The starting design is an 86-residue helical minibinder that lays its first helix across the target, a P2X purinoceptor 7-like protein from Aplocheiloidei. Every structure and binding change described here comes from computer prediction, with nothing measured in the lab.

Target sequence: MPEAAAAETMEDRMAPVSEWCTCGHCSSLSPVENVCCRETPKVMNRCEQVGVYTCITDHPGFQLVALNPYVLQAVYGTYVQLFGEMPETMLNSRYRHLAYRNVVRWCWGYLGQHIRVVIPSCIVTRIRQEFPEDGLYRGFLPPLHF

Starting binder: SFRVQFFVRLAFFQLLLEKMRRDPNADREEVEQVERIIRLYERALAEGTAADPAVLEEERRLLEEFDRLLKENGSPYYPLWRNFSN

Computed backbone of the complex, before any changes:
Amino acid sequence: MPEAAAAETMEDRMAPVSEWCTCGHCSSLSPVENVCCRETPKVMNRCEQVGVYTCITDHPGFQLVALNPYVLQAVYGTYVQLFGEMPETMLNSRYRHLAYRNVVRWCWGYLGQHIRVVIPSCIVTRIRQEFPEDGLYRGFLPPLHF
Amino acid sequence: SFRVQFFVRLAFFQLLLEKMRRDPNADREEVEQVERIIRLYERALAEGTAADPAVLEEERRLLEEFDRLLKENGSPYYPLWRNFSN
Repeated sequence: MPEAAAAETMEDRMAPVSEWCTCGHCSSLSPVENVCCRETPKVMNRCEQVGVYTCITDHPGFQLVALNPYVLQAVYGTYVQLFGEMPETMLNSRYRHLAYRNVVRWCWGYLGQHIRVVIPSCIVTRIRQEFPEDGLYRGFLPPLHF
Repeated sequence: SFRVQFFVRLAFFQLLLEKMRRDPNADREEVEQVERIIRLYERALAEGTAADPAVLEEERRLLEEFDRLLKENGSPYYPLWRNFSN
């Protein structure tokens, strides 16, 4: 695994998405993040359990884990109870963080402190589509209160 | 659905374990019980057995034991558990 992350990714991960993506839903993000769910065993285990053979983002569990705002709200309520509010000030940024954490727990389980995994680009792309960046940021001022 | 409920409950216990592991005074038996509960939910979700009566009975047993343990210990985690479980 360390060898694959270090040696192969430079050239293969600079290639057009169609050359490394086999699930049909990836986007180019960065060489380290240009990973398909189809090449990620922990993610593929979830697909195989329900007979989904294309992309993890078509898995009905993915809809629940990453995209369901009521699940994300419930998890956020628990997080706040235990740790206080997250530093993210924008709602979609908070939902994306929660979704990434939920997917990691769903596929890899509890990893312990300081262990990180690369989340496949199809997952990141789909979560960004659901909870887009509030890309417009202020040259706009609110009306004065009177 | 039982799958939604199990995932939300799993998230609670995983976050609780994260908090407990940062606490140098956390009771070892309480931590171990949380780990057992997490393993139940992880297995049930992986196998698709969240609605299985045997799994639900084991869940009930583990959660009742956790409640009793926290209460008996006067655990600082008991109010957090009460708030979530209500």

Along that helix, the binder's Phe7, Ala11, Phe12 and Leu15 meet a largely nonpolar target surface that includes Val65, Val75, Thr78 and Phe83. Farther on, binder Glu18 forms a salt bridge with target Arg101. The binder's fourth helix adds a smaller patch against the target's Gln81 and Leu82. Each mutant is built on the running best, which at first is this design.

Adding aspartate in place of Phe7 to the binder should make binding far weaker. The phenyl ring rests against the target's Val65, Val71 and Asn102, whereas the mutant cannot be placed on the target with confidence. A short, charged side chain probably pays heavily for shedding water beside two valines. Phe7 stays.

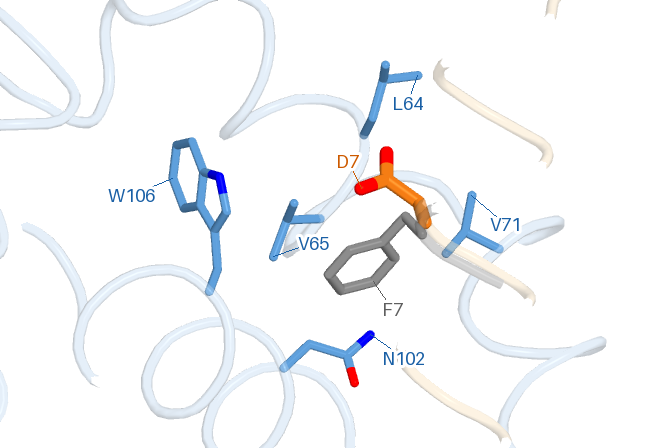
Aspartate (orange) in place of binder Phe7 (gray), with target residues in blue, including Val65, Val71 and Asn102. In every panel, a dashed line is a polar contact in that particular model; some don't hold up in repeat predictions, and the text doesn't count them.

Given asparagine in place of Phe12, the model would expect binding that is essentially unaltered. Both side chains touch target Thr78, and the amide also hydrogen bonds to it. Elsewhere, binder Glu18 gains a salt bridge to target Arg105, while hydrogen bonds to the target's Arg105 and Gln81 disappear. Gains and losses may simply cancel, and the swap is not kept.

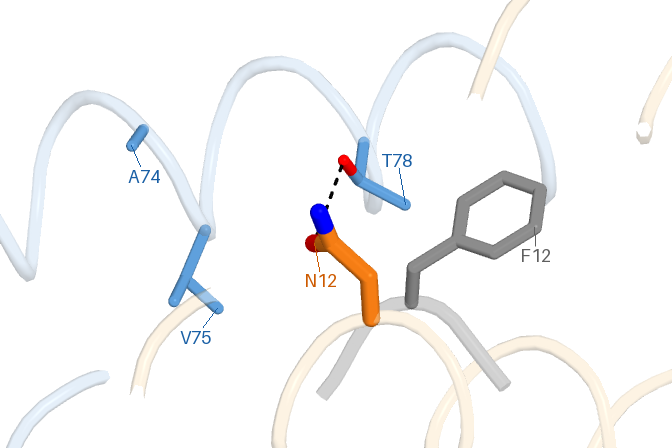
Asparagine in place of Phe12, beside the target's Ala74, Val75 and Thr78.

Where leucine is put in place of Ala11, this binder's predicted affinity climbs. Alanine reaches only target Val75, while leucine extends to Asn102 as well. Binder Phe7 changes partners too, leaving the target's Val71 and Asn102 for Gly61, Leu64 and Trp106. The larger side chain seems to fill spare room and reseat its neighbour. This mutant becomes the running best.

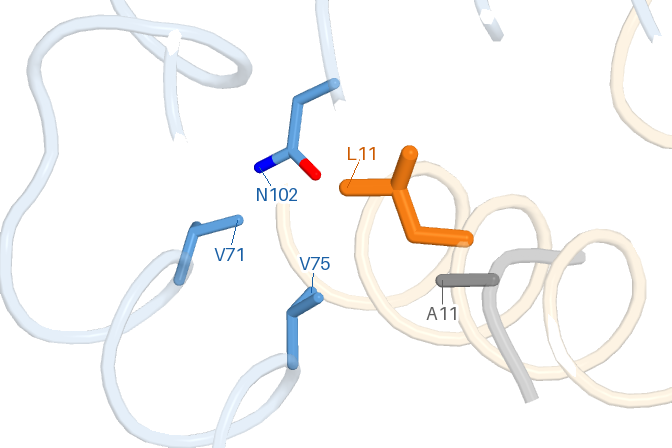
Leucine in place of Ala11, with the target's Val71, Val75 and Asn102.

Tryptophan in place of Phe7 is tried together with isoleucine in place of Gln14; binding to the target rises, per the model. Tryptophan meets the same target residues as phenylalanine, perhaps covering them more fully with its broader ring. Isoleucine still lies against target Arg105 but gives up glutamine's hydrogen bond to that residue's backbone. A salt bridge also appears between binder Glu42 and target Arg46. Neither swap can be credited alone, and both are carried forward.

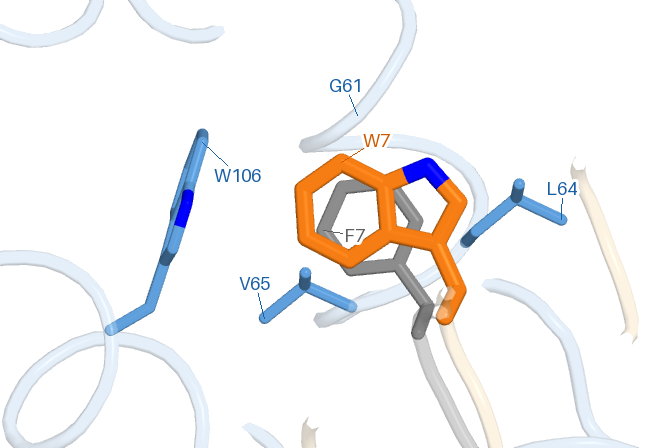
Tryptophan in place of Phe7, among the target's Gly61, Leu64, Val65 and Trp106.

Putting asparagine in place of Trp7 should weaken binding greatly. The indole ring spans the target's Gly61, Leu64, Val65 and Trp106, and with asparagine no reliable bound arrangement emerges. A small polar amide presumably offers too little surface for this hydrophobic patch, so Trp7 remains.

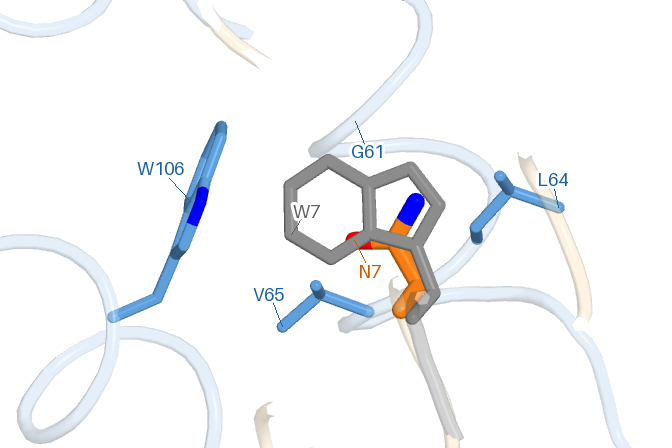
Asparagine in place of Trp7, near the target's Leu64, Val65 and Trp106.

Given leucine in place of Trp7, the model would expect sharply diminished binding. Leucine holds on to the target's Leu64 and Val65 but misses Gly61 and Trp106. Hydrophobic character alone thus appears insufficient here, and the reach of a flat ring seems to matter. The swap is dropped.

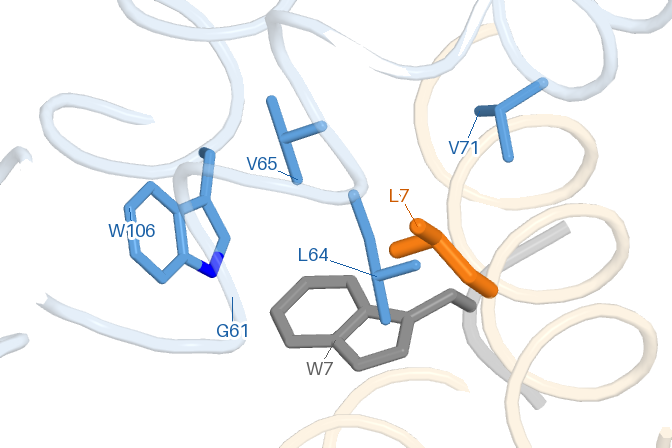
Leucine in place of Trp7, with the target's Gly61, Leu64, Val65 and Trp106.

Where lysine stands in place of Glu18, computed affinity falls steeply. In the running best, the glutamate pairs with the target's Arg101 and Arg105 and touches its Phe83 and Tyr110. The mutant has no dependable placement, plausibly because it brings a positive charge toward two arginines. Glu18 is retained.

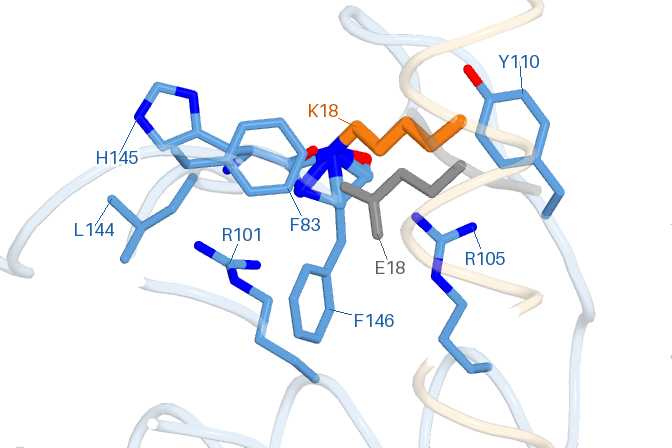
Lysine in place of Glu18, with the target's Phe83, Arg101, Arg105 and Tyr110.

Aspartate in place of Leu15 is tried along with valine in place of Glu18; modelled binding drops. Position 15 abandons the target's Val75, Thr78 and Tyr79 and takes over the salt bridges to Arg101 and Arg105, while the valine leans on target Arg105 and Tyr110. Moving the acid along the helix preserves charge pairing, apparently at the expense of nonpolar packing, though the two effects cannot be separated. Neither swap is kept.

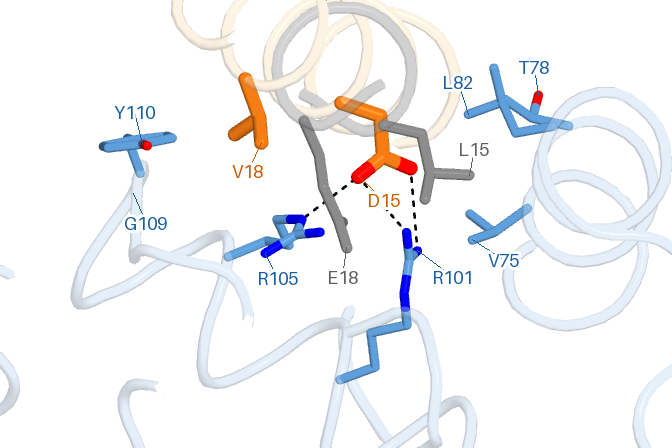
Aspartate in place of Leu15 and valine in place of Glu18, near the target's Thr78, Arg101, Arg105 and Tyr110.

Adding tyrosine in place of Phe12 and methionine in place of Glu18 should make binding much weaker. The mutant's position on the target is too uncertain for its contacts to be read. Methionine cannot reproduce glutamate's salt bridges, which is a likely cost, but the new hydroxyl near target Thr78 could also contribute. The running best is unchanged.

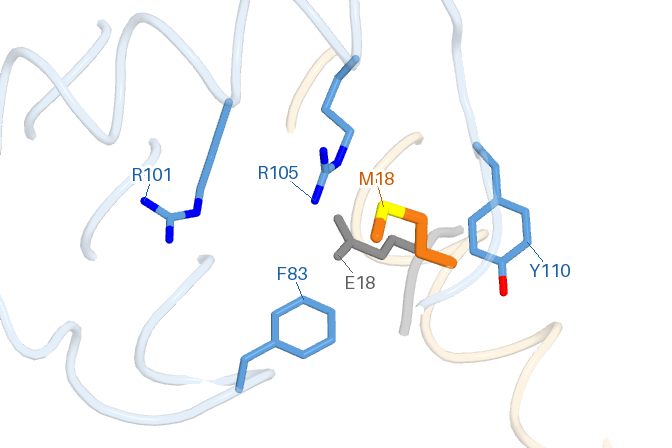
Methionine in place of Glu18, beside the target's Phe83, Arg101, Arg105 and Tyr110.

Given glutamate in place of Leu15, the model would expect greatly reduced binding. The new acid bridges to the target's Arg101 and Arg105, but leucine's contacts with Val75, Thr78 and Tyr79 vanish, and binder Glu18 loses target Arg101 and Phe83. The two acids may compete for the same partners, so new salt bridges need not be a net gain. Leu15 stays.

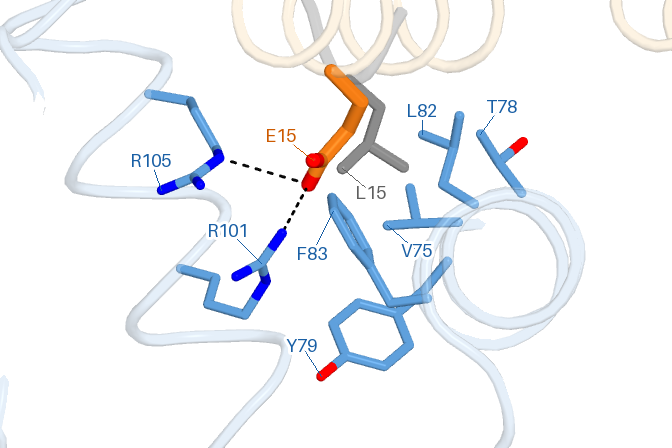
Glutamate in place of Leu15, with the target's Val75, Thr78, Tyr79, Arg101 and Arg105.

Where threonine goes in place of Leu80, on the fourth helix, predicted affinity improves. Leucine touches the target's Gln81 and Leu82, and the smaller threonine touches only Leu82. Over on the first helix, binder Trp7 picks up target His59. The binder may settle a little differently, but the local contacts do not explain the gain. Thr80 joins the running best.

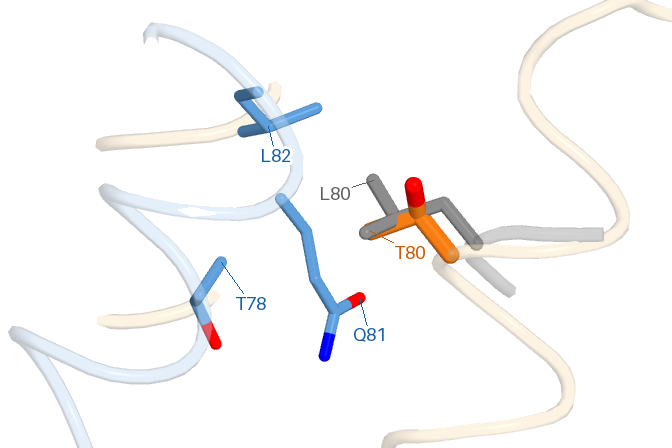
Threonine in place of Leu80, near the target's Thr78, Gln81 and Leu82.

Methionine is tried in place of Arg22; binding strengthens, according to the model. The binder's arginine rests on target Tyr110 but sits close to the positive charges of target Arg101 and Arg105. Methionine keeps the tyrosine contact and adds target Phe83. It probably relieves repulsion while offering a flexible, nonpolar chain to both rings. This swap is carried forward.

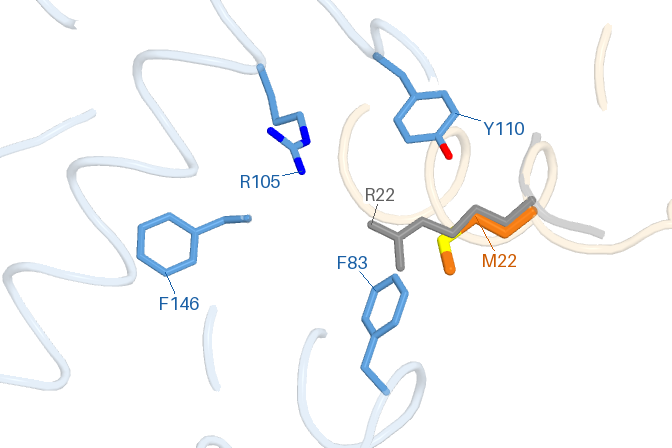
Methionine in place of Arg22, with the target's Phe83, Arg105 and Tyr110.

Introducing tryptophan in place of Leu15 should make binding far weaker. Leucine now nestles among the target's Thr78, Tyr79 and Phe83, and the mutant yields no trustworthy complex. The indole is probably too bulky. Taken with the acidic swaps, this suggests a site selective for both size and nonpolar character, and leucine is kept.

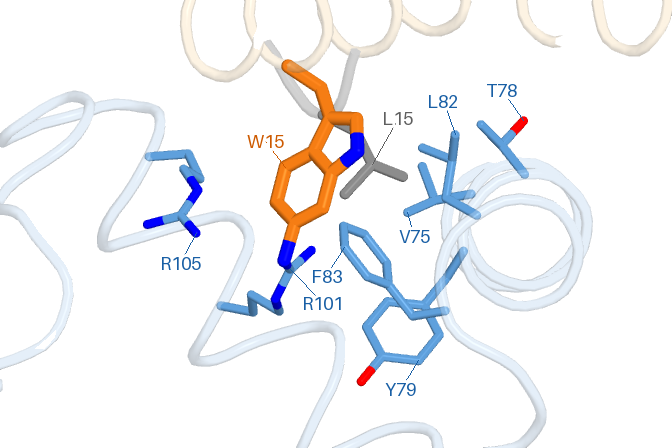
Tryptophan in place of Leu15, among the target's Thr78, Tyr79 and Phe83.

Given glycine in place of Leu11, the model would expect severely diminished binding. No side chain remains to meet the target's Val75 and Asn102, and the binder finds no convincing seat. Glycine also tends to destabilise helices, which may compound the loss. The trend from glycine through alanine to leucine suggests that this space is best filled. Leu11 remains.

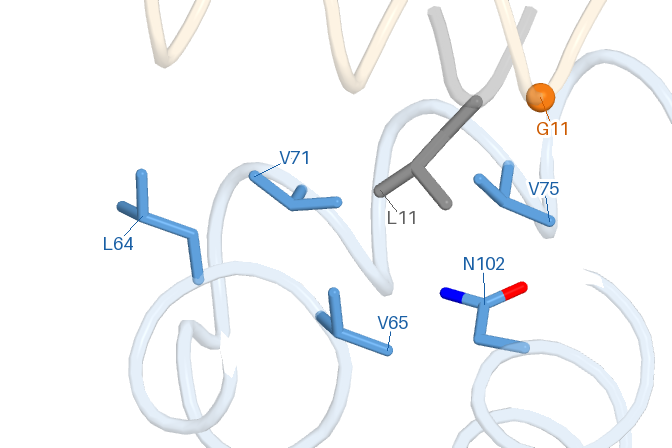
Glycine in place of Leu11, with the target's Val71, Val75 and Asn102.

Where histidine is put in place of Thr80, computed affinity slips. Histidine touches target Gln81 as well as Leu82, and binder Trp7 loses target His59. This is the pattern seen with the original leucine, hinting that larger side chains here alter how the first helix sits. Threonine stays.

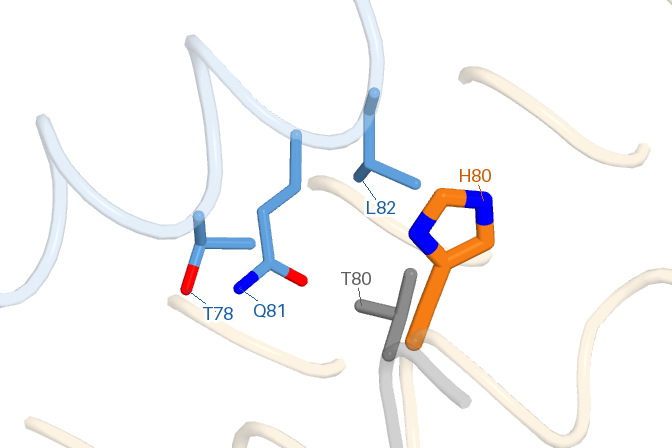
Histidine in place of Thr80, beside the target's Thr78, Gln81 and Leu82.

Isoleucine is tried in place of Trp7; predicted binding drops sharply. Like leucine, it reaches only the target's Leu64 and Val65, giving up His59, Gly61 and Trp106. Binder Arg3 also loses its hydrogen bond to the backbone of target Pro60. A branched aliphatic chain again seems unable to cover what the ring covers, and the swap is discarded.

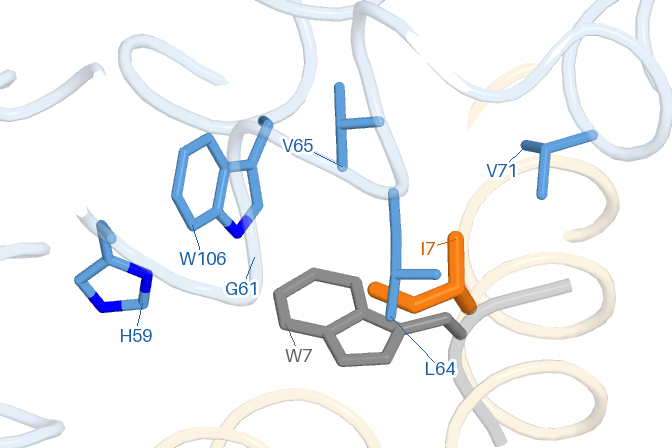
Isoleucine in place of Trp7, with the target's His59, Gly61, Leu64, Val65 and Trp106.

Adding valine in place of Tyr77 should leave binding much weaker. The tyrosine only grazes target Leu82, yet the mutant cannot be positioned reliably, so direct contacts do not account for the result. Tyr77 may support the binder's own fold, and valine is a comparatively poor helix former. The tyrosine is retained.

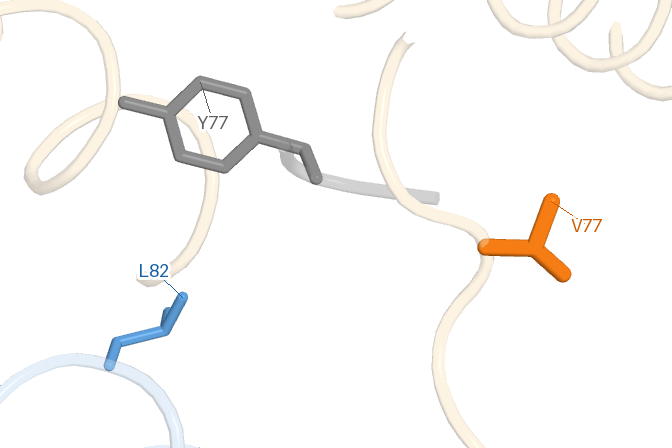
Valine in place of Tyr77, overlaid on the earlier design's pose beside target Leu82.

The best design overall carries tryptophan in place of Phe7, leucine in place of Ala11, isoleucine in place of Gln14, methionine in place of Arg22 and threonine in place of Leu80. It is predicted to bind far better than the starting design, and its interface is modelled with confidence.

Final binder: SFRVQFWVRLLFFILLLEKMRMDPNADREEVEQVERIIRLYERALAEGTAADPAVLEEERRLLEEFDRLLKENGSPYYPTWRNFSN

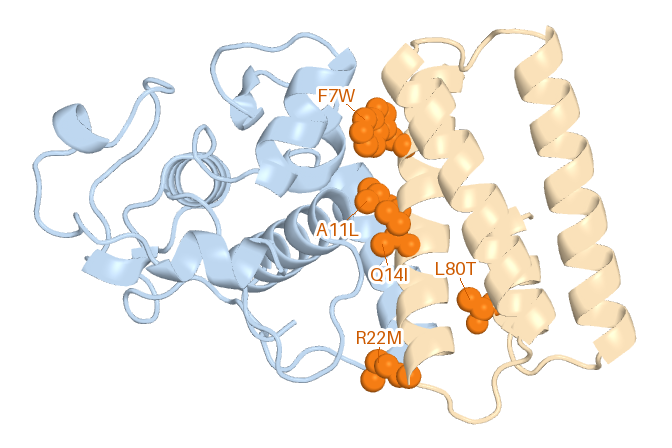
The whole final complex, with the target pale blue, the binder pale orange and the side chains that differ from the start as orange spheres.

Against this target, the predictions favor an interface carried by one face of the binder's first helix, chiefly positions 7, 11, 15, 18 and 22. Position 7 calls for a broad aromatic ring that reaches beyond the target's Leu64 and Val65 to Gly61 and Trp106. Leucine suits position 11, against target Val75 and Asn102, and position 15, against target Thr78, Tyr79 and Phe83. Near the target's Arg101 and Arg105, the preferred arrangement is an acid at binder position 18 and a neutral, nonpolar chain at 22. On the fourth helix, the predictions favor a compact threonine at 80 and keeping tyrosine at 77.

The choices to avoid, by the same predictions, are small polar or aliphatic side chains at 7, glycine at 11, an acid or a bulky ring at 15, and positive charge at 18 or 22.